Researcher: A tryptophan on one of calpastatin's helices stands out at the site this nanobody faces.
The calpastatin target: MTDSTDPHDLNRFVAAQRDAYDQALAELRAGRKRSHWMWYIFPQIEGLGFSALSRRYAITDRAEAEAYLRHPLLGTRLRECAEAVLAIDGRSAREILGAPDDRKLRSCATLFAGVSAPGSVFHRLLDRYFDGQPDPRTACRLGQGPGEASSGG
The starting nanobody: QVQLVESGGGSVQAGGSLRLSCAASGVTVRDAGMGWFRQAPGKQREFVAAILPLRGPTYYADSVKGRFTITRDNAKNTMYLQMDSLKPEDTAVYYCNAETADGGGEDVEYWGQGTQVTVSS

Predicted complex (target, then binder):
């Protein structure tokens, strides 16, 4: 499971996605999530969800988020899914993902925007679906605090 | 209404085997994240095994890998934990767990009542 070549155990995401990724992407491109894959397609920072799956697929910290984006498969896939969501016209995040997964998208976008250059696909997700407002719980856990985001909170 | 009912617990000598069952109603085992957890007296509940939806993989805690096998039978809407080569350290109450995002506002996690497994040396 854990070893020195994968100190964050990112392989847990690779394994989870192996047979589910194409279906998840197809659902996003069709504009509506229909099956259960949110935990490992749009990961959140640790501490937001307390179920077994939320904890298993939680991103521990900034270092893991950076490693996730650098991962040749996982980073590529996350950006691809984010672009697929951005390409949907005429639907809100709630209409695409349902609850609570719309809030998970905001949390995921906040996390990865926090480790990306301005103007990233994750910033664009926040702008498009959440009025540019980051998830304050995620921002706080990254050490950005309520006053450091564009909205202050 | 969702219910998870564990069965198959009992007492067994070290080296023996047990098979736990988790019969589900109100949730479809195929479509949920399904798992087993255990809690020994005086310890925190710990993860044992899980099987992901969408024909996803199984995964196991390191302490049980190679000895325990999680499966599900979609036709019976039942999840199983085959426990082989049991050790006294496996003594615990075992809980079935199901997780879905269909709860209307938060992830919804369901738990069974638990079944006791006791392994004698």
């Amino acid at each position: 499971m854990t070893d020195s070549t994968d100190p964050h155990d990112l392989n847990r995401f690779v394994a989870a996605q192996r047979d589910a990724y194409d279906q998840a992407l197809a659902e996003l491109r069709a504009g509506r999530k229909r099956s259960h894959w949110m935990w490992y397609i749009f990961p959140q920072i640790e501490g937001l969800g307390f179920s077994a799956l939320s904890r298993r697929y939680a991103i521990t910290d900034r270092a893991e988020a950076e490693a996730y984006l650098r991962h040749p498969l996982l980073g590529t896939r996350l950006r691809e899914c984010a672009e697929a969501v951005l390409a949907i016209d005429g639907r809100s995040a709630r209409e695409i993902l349902g609850a609570p997964d719309d809030r998970k998208l905001r949390s995921c976008a906040t996390l990865f925007a926090g480790v990306s250059a301005p103007g990233s696909v994750f910033h664009r997700l926040l702008d498009r679906y959440f009025d540019g407002q980051p998830d304050p719980r995620t921002a706080c856990r990254l050490g950005q605090g309520p006053g450091e985001a564009s909205s202050g909170g | 209404q969702v219910q998870l009912v564990e069965s198959g617990g009992g007492s067994v000598q070290a080296g023996g085997s047990l098979r736990l069952s988790c019969a589900a109603s109100g949730v479809t085992v195929r479509d949920a994240g399904m798992g087993w957890f255990r809690q020994a007296p005086g310890k925190q509940r710990e993860f044992v095994a899980a099987i992901l939806p969408l024909r996803g993989p199984t995964y196991y805690a390191d302490s049980v890998k190679g000895r325990f096998t999680i499966t599900r039978d979609n036709a019976k809407n039942t999840m199983y934990l085959q426990m082989d080569s049991l050790k006294p350290e496996d003594t615990a109450v075992y809980y079935c767990n199901a997780e879905t995002a269909d709860g209307g506002g938060e992830d919804v996690e369901y738990w069974g009542q638990g079944t006791q497994v006791t392994v004698s040396s």
What surrounds that tryptophan?

Modeller: Target W39 has a loop bearing H36 nearby, along with helical A52, L53, R56 and Y57. Numbering is sequential along each chain, not an antibody scheme. All structures and binding changes here are computed, not observed. Each mutant is compared with the reference, the best design so far.

Researcher: Does Y59D, in CDR2, make the nanobody a weaker binder?

Modeller: Not weaker; it is predicted to be stronger, and becomes the reference. The tyrosine rests against target R56, whereas aspartate forms a salt bridge with it and a hydrogen bond to target Y57. Charge pairing plausibly outweighs what goes as the pose shifts: binder E99's hydrogen bond to the target's L53 backbone.

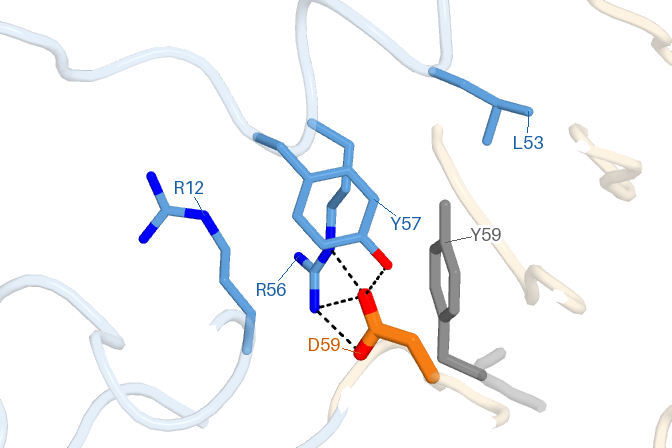
Y59D near target L53, R56 and Y57, with the old side chain gray, the new one orange and target residues blue. In every panel, a dashed line is a polar contact in that particular model; the text counts only contacts that most of the models share.

Researcher: Does D59F/A101L/D107T cost us any binding?

Modeller: No, it gains predicted binding, and all are carried forward. F59 trades the polar contacts for packing against target L53 and R56. In CDR3, L101 lies against target S35 and H36, where alanine only grazes H36. T107 gives up a salt bridge to target K104 but removes a negative charge near target D101, contacts target H36 and P100, and hydrogen-bonds backbone to backbone with target A99.

The pose shifts too: binder F47 reaches target A52 and binder E106 pairs with target R94, while binder P53 and L54 lose some packing. Better nonpolar fit and less repulsion may both help, but no substitution can take sole credit.

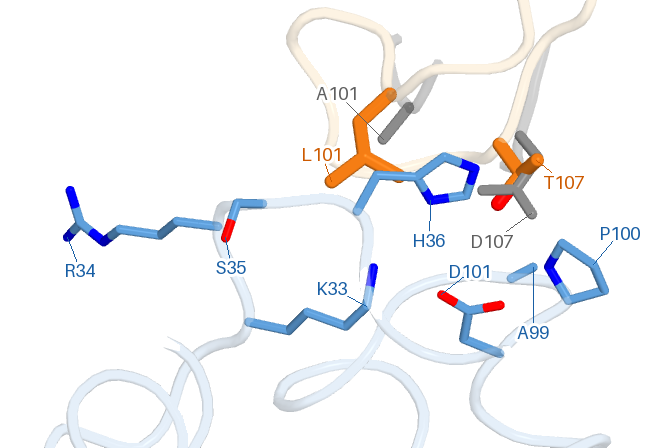
D107T and A101L near target S35, H36, P100 and D101, with the old binder laid onto the new pose.

Researcher: Does L52I/P57L/E99D do anything to binding?

Modeller: Yes, it weakens predicted binding, so the reference stays. In CDR2, L52 nestles among target A16, Y40, L53 and Y57; isoleucine, branching closer to the backbone, misses Y40. L57 keeps target A15 but loses the proline's contact with A16. In CDR3, D99 still leans on target W39, but hydrogen-bonds to target H36 instead. Thinner CDR2 packing may explain the loss.

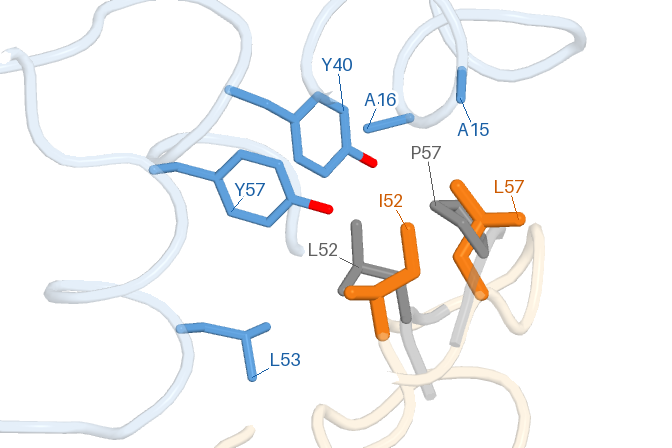
L52I and P57L beside target A15, A16 and Y40.

Researcher: Would E99I/L101N/T107L weaken the binder?

Modeller: Yes, it is predicted to be far weaker, with no reliable pose to inspect. Isoleucine cannot make E99's side-chain hydrogen bond to target W39, asparagine puts a polar group where leucine meets target S35 and H36, and leucine may crowd T107's place by target P100. Any could contribute.

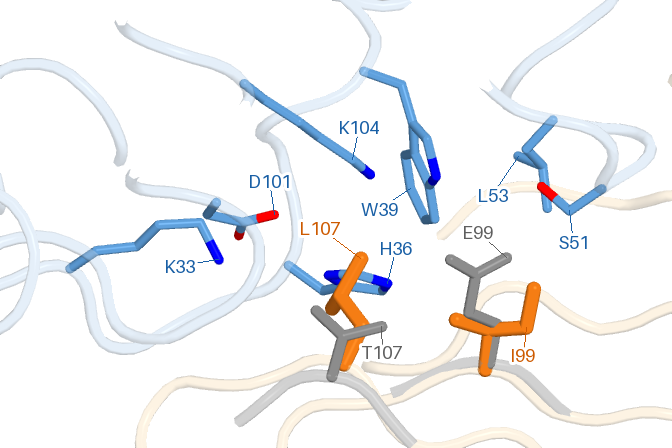
E99I and T107L near target H36, W39 and D101, laid onto the earlier design's pose.

Researcher: Is there a cost to L54F/P57I/T107N?

Modeller: Yes, a large predicted loss, and the binder cannot be placed with confidence. In the reference, CDR2's L54 touches target A20, P57 sits on target A15 and A16, and T107 meets target H36 and P100. Extra bulk in CDR2 or losing threonine's methyl group could disturb that fit.

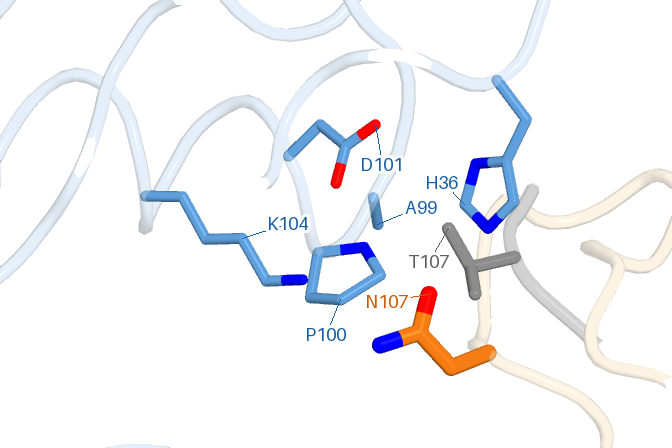
T107N near target H36, A99 and P100, laid onto the earlier design's pose.

Researcher: Does L52Q/L54V/F59D/E99V change anything?

Modeller: Yes, modelled binding drops sharply, and the pose is uncertain. Polar groups replace L52 and F59, which both contact target L53, while the valines shorten residue 54 and remove E99's hydrogen bond to target W39. Aspartate at 59 helps the starting design, but that gain need not transfer to a different setting.

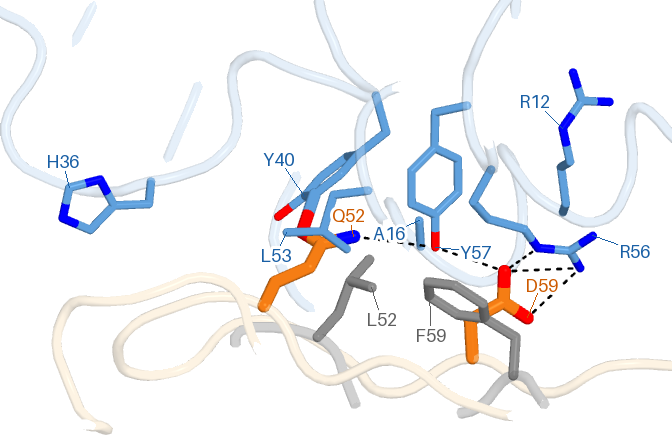
L52Q and F59D near target Y40, L53, R56 and Y57.

Researcher: Is P57L/F59Y/E106D/T107S a weaker binder?

Modeller: Yes, far weaker in the prediction, although much of the interface survives. Y59 keeps phenylalanine's packing and adds hydrogen bonding to the backbone of target A52 and L53. D106 keeps the salt bridge to target R94. However, L57 loses target A16, and S107 holds the backbone bond but loses target H36 and P100, suggesting that threonine's methyl matters. The contacts don't fully explain so large a drop.

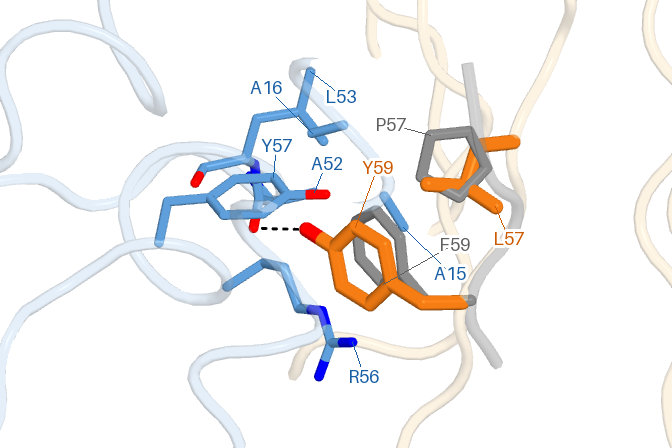
F59Y and P57L beside target A15, A16, A52, L53 and R56.

Researcher: Does F59Q alone cost us binding?

Modeller: Yes, predicted binding falls steeply, leaving no dependable pose. Here the responsibility is clear. Phenylalanine lays a flat, nonpolar ring against target L53 and R56, whose side chain has a hydrocarbon stretch. Flexible, neutral glutamine presumably offers neither that surface nor aspartate's charge pairing.

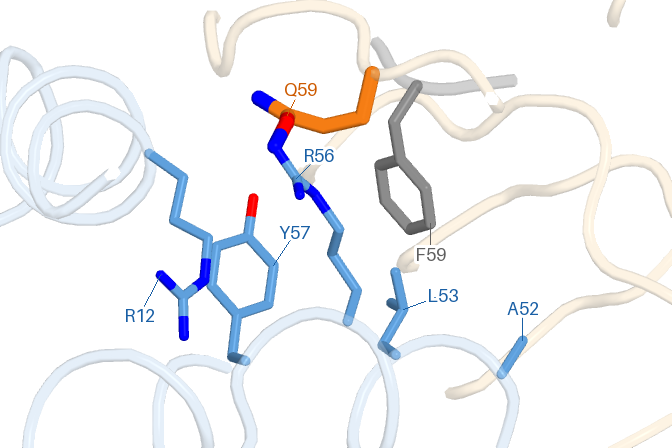
F59Q near target A52, L53 and R56.

Researcher: Does G33S/F59L/T100I have any effect?

Modeller: Yes, it greatly weakens predicted binding, and no convincing pose emerges. CDR1's G33 skims target H36, W39 and L53, and CDR3's T100 brushes H36, so larger residues may lack room. Leucine at 59 stays nonpolar but lacks the ring that meets target L53 and R56. These effects can't be separated.

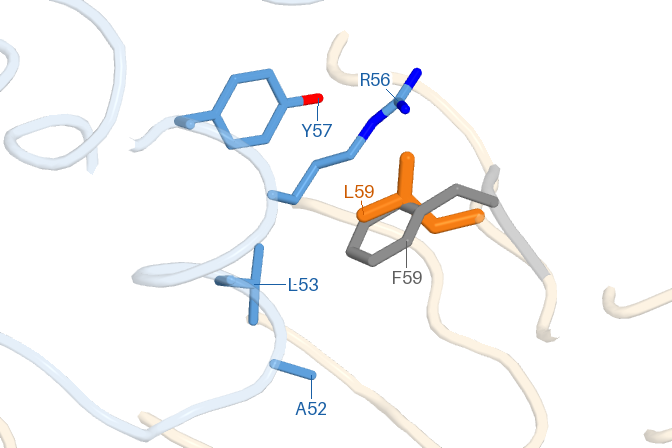
F59L near target L53 and R56, laid onto the earlier design's pose.

Researcher: Does P57F/F59H/E99L/T107L leave us with a weaker binder?

Modeller: Yes, a much weaker one by prediction, with no trustworthy pose. Histidine puts a more polar ring by target L53, leucine at 99 gives up the hydrogen bond to target W39, and residues 57 and 107 grow where the fit may already be close. Added hydrophobic bulk seems no guarantee of good packing.

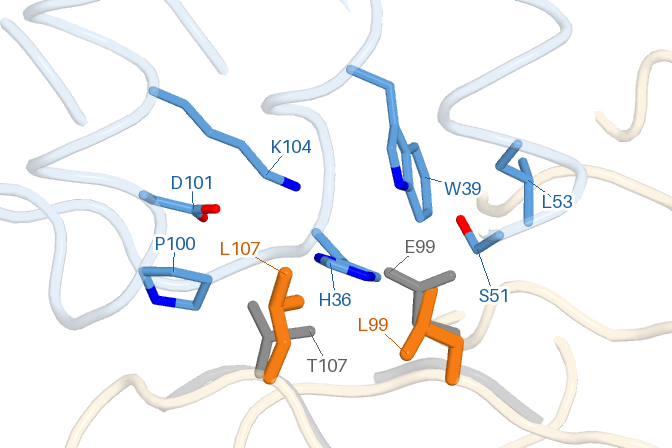
E99L and T107L near target H36, W39 and P100, laid onto the earlier design's pose.

Researcher: Do we lose binding with L54A/E99D/G103E?

Modeller: No, predicted binding improves, and this becomes the reference. D99 stays against target W39 and exchanges glutamate's hydrogen bond there for side-chain and backbone bonds to target H36. A54 lets go of target A20, residue 103 in CDR3 has no lasting contact before or after, and binder E106 loses its bond to the target's A99 backbone. The shorter acid may suit H36, though it isn't isolated, and it also appears in the weaker L52I/P57L/E99D.

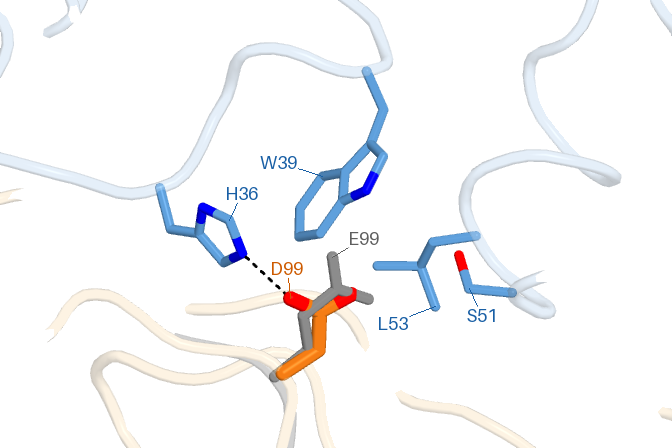
E99D beside target H36 and W39.

Researcher: Does R55S/P57L/T58P/V108A affect binding at all?

Modeller: Yes, it strengthens predicted binding, and all are kept in the reference. The contacts don't show why. In CDR2, S55 drops arginine's contact with target D19, and L57 retains only target A15. Residues 58 and 108 have no persistent target contact either way. Proline at 58 might stiffen the loop, but that is conjecture. P57L's earlier appearances in weaker mutants evidently don't rule it out.

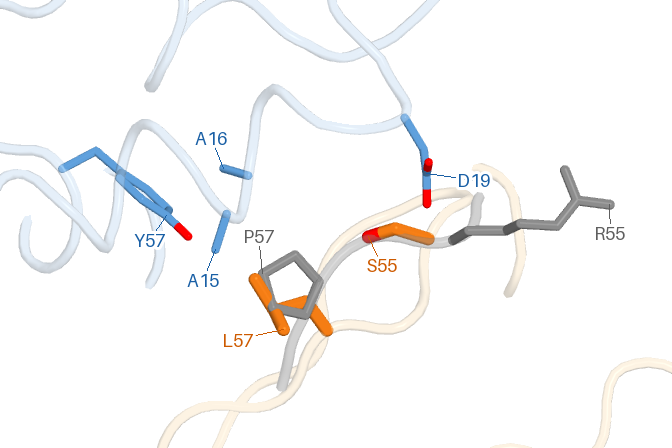
P57L and R55S near target A15, A16 and D19.

Researcher: Is binding weaker with G33M/T100Y/G105Q/E106W?

Modeller: Yes, it is predicted to be far weaker, and the pose is unresolved. Tryptophan cannot replace E106's salt bridge to target R94. The other substitutions add bulk where the binder just brushes the target: residues 33 and 100 by target H36, and CDR3's G105 by target L97, G98 and A99. Lost charge pairing and crowding are both plausible.

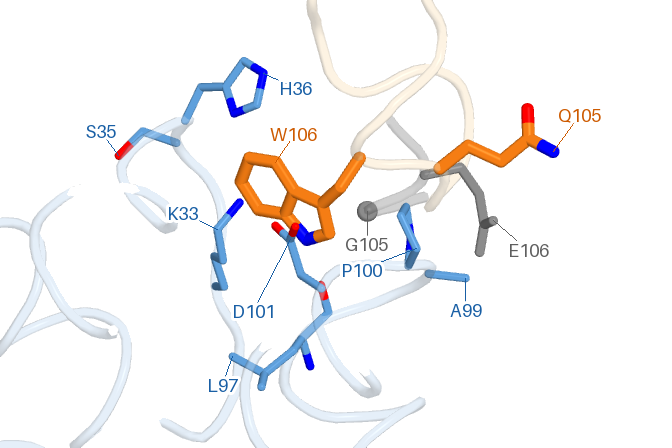
E106W and G105Q near target L97, A99 and P100, laid onto the earlier design's pose.

Researcher: Does L52W/L57F/E106I cost us anything?

Modeller: Yes, predicted binding suffers heavily, with no credible pose. Tryptophan may overfill leucine's space among target A16, Y40, L53 and Y57, and phenylalanine adds a ring by target A15. Isoleucine also removes the charge that pairs with target R94.

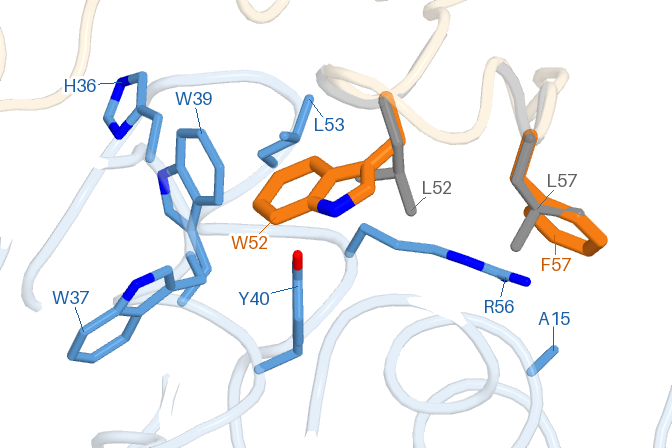
L52W and L57F near target A15, Y40 and L53, laid onto the earlier design's pose.

Researcher: Does L52F/T100S/L101N make a difference?

Modeller: Yes, computed binding is much weaker, and placement is again uncertain. A rigid ring may fit poorly where L52 meets target Y40 and Y57. Serine trims a residue that only grazes target H36, and asparagine replaces the nonpolar side chain lying on target S35 and H36. No single cause is established.

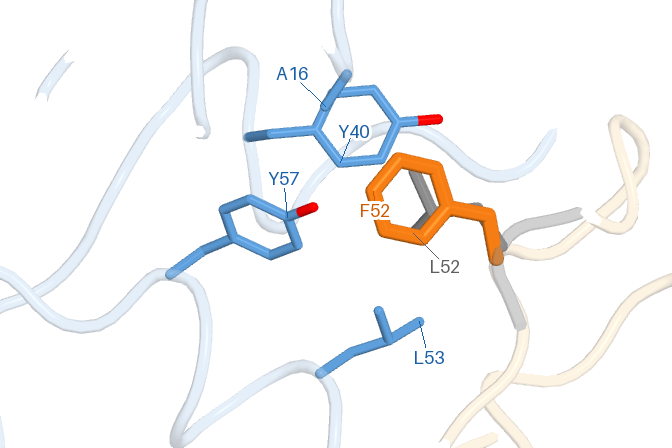
L52F among target A16, Y40, L53 and Y57.

Researcher: Which design is best overall?

Modeller: The reference reached with R55S/P57L/T58P/V108A. It has a confidently modelled interface and is predicted to bind far better than the start, from which it differs by L54A/R55S/P57L/T58P/Y59F/E99D/A101L/G103E/D107T/V108A.
Its sequence: QVQLVESGGGSVQAGGSLRLSCAASGVTVRDAGMGWFRQAPGKQREFVAAILPASGLPFYADSVKGRFTITRDNAKNTMYLQMDSLKPEDTAVYYCNADTLDEGGETAEYWGQGTQVTVSS

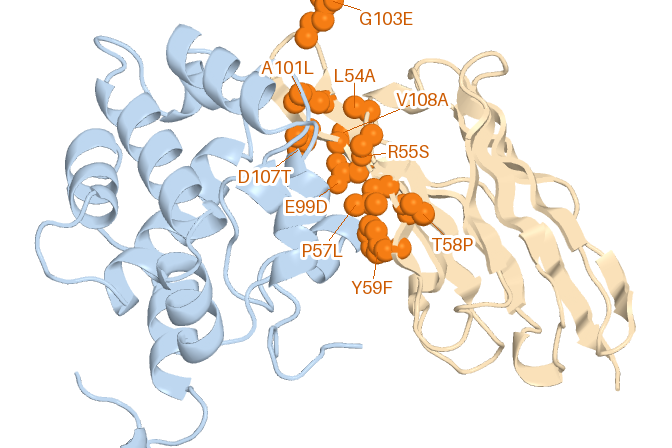
The final complex, with the target pale blue, the binder pale orange and side chains that differ from the start as orange spheres.

Researcher: So what does this target want from a binder?

Modeller: On the helical patch, the predictions favor closely fitting nonpolar side chains: leucine at binder 52 among target A16, Y40, L53 and Y57, and phenylalanine at 59 against target A52, L53 and R56. Framework F37 and F47 also cover target A52, while binder P53 meets target W39 and binder L57 meets target A15.

In CDR3, they favor an acid at 99 that hydrogen-bonds to target H36 or W39, leucine at 101 against target S35 and H36, glutamate at 106 for target R94, and threonine at 107 by target H36 and P100.

They disfavor glutamine at 59 most clearly. With less certainty, since those substitutions come in groups, they argue against replacing L52, F59 or T107, putting nonpolar residues at 99 or 106, using asparagine at 101, and adding bulk at 33, 100 or 105.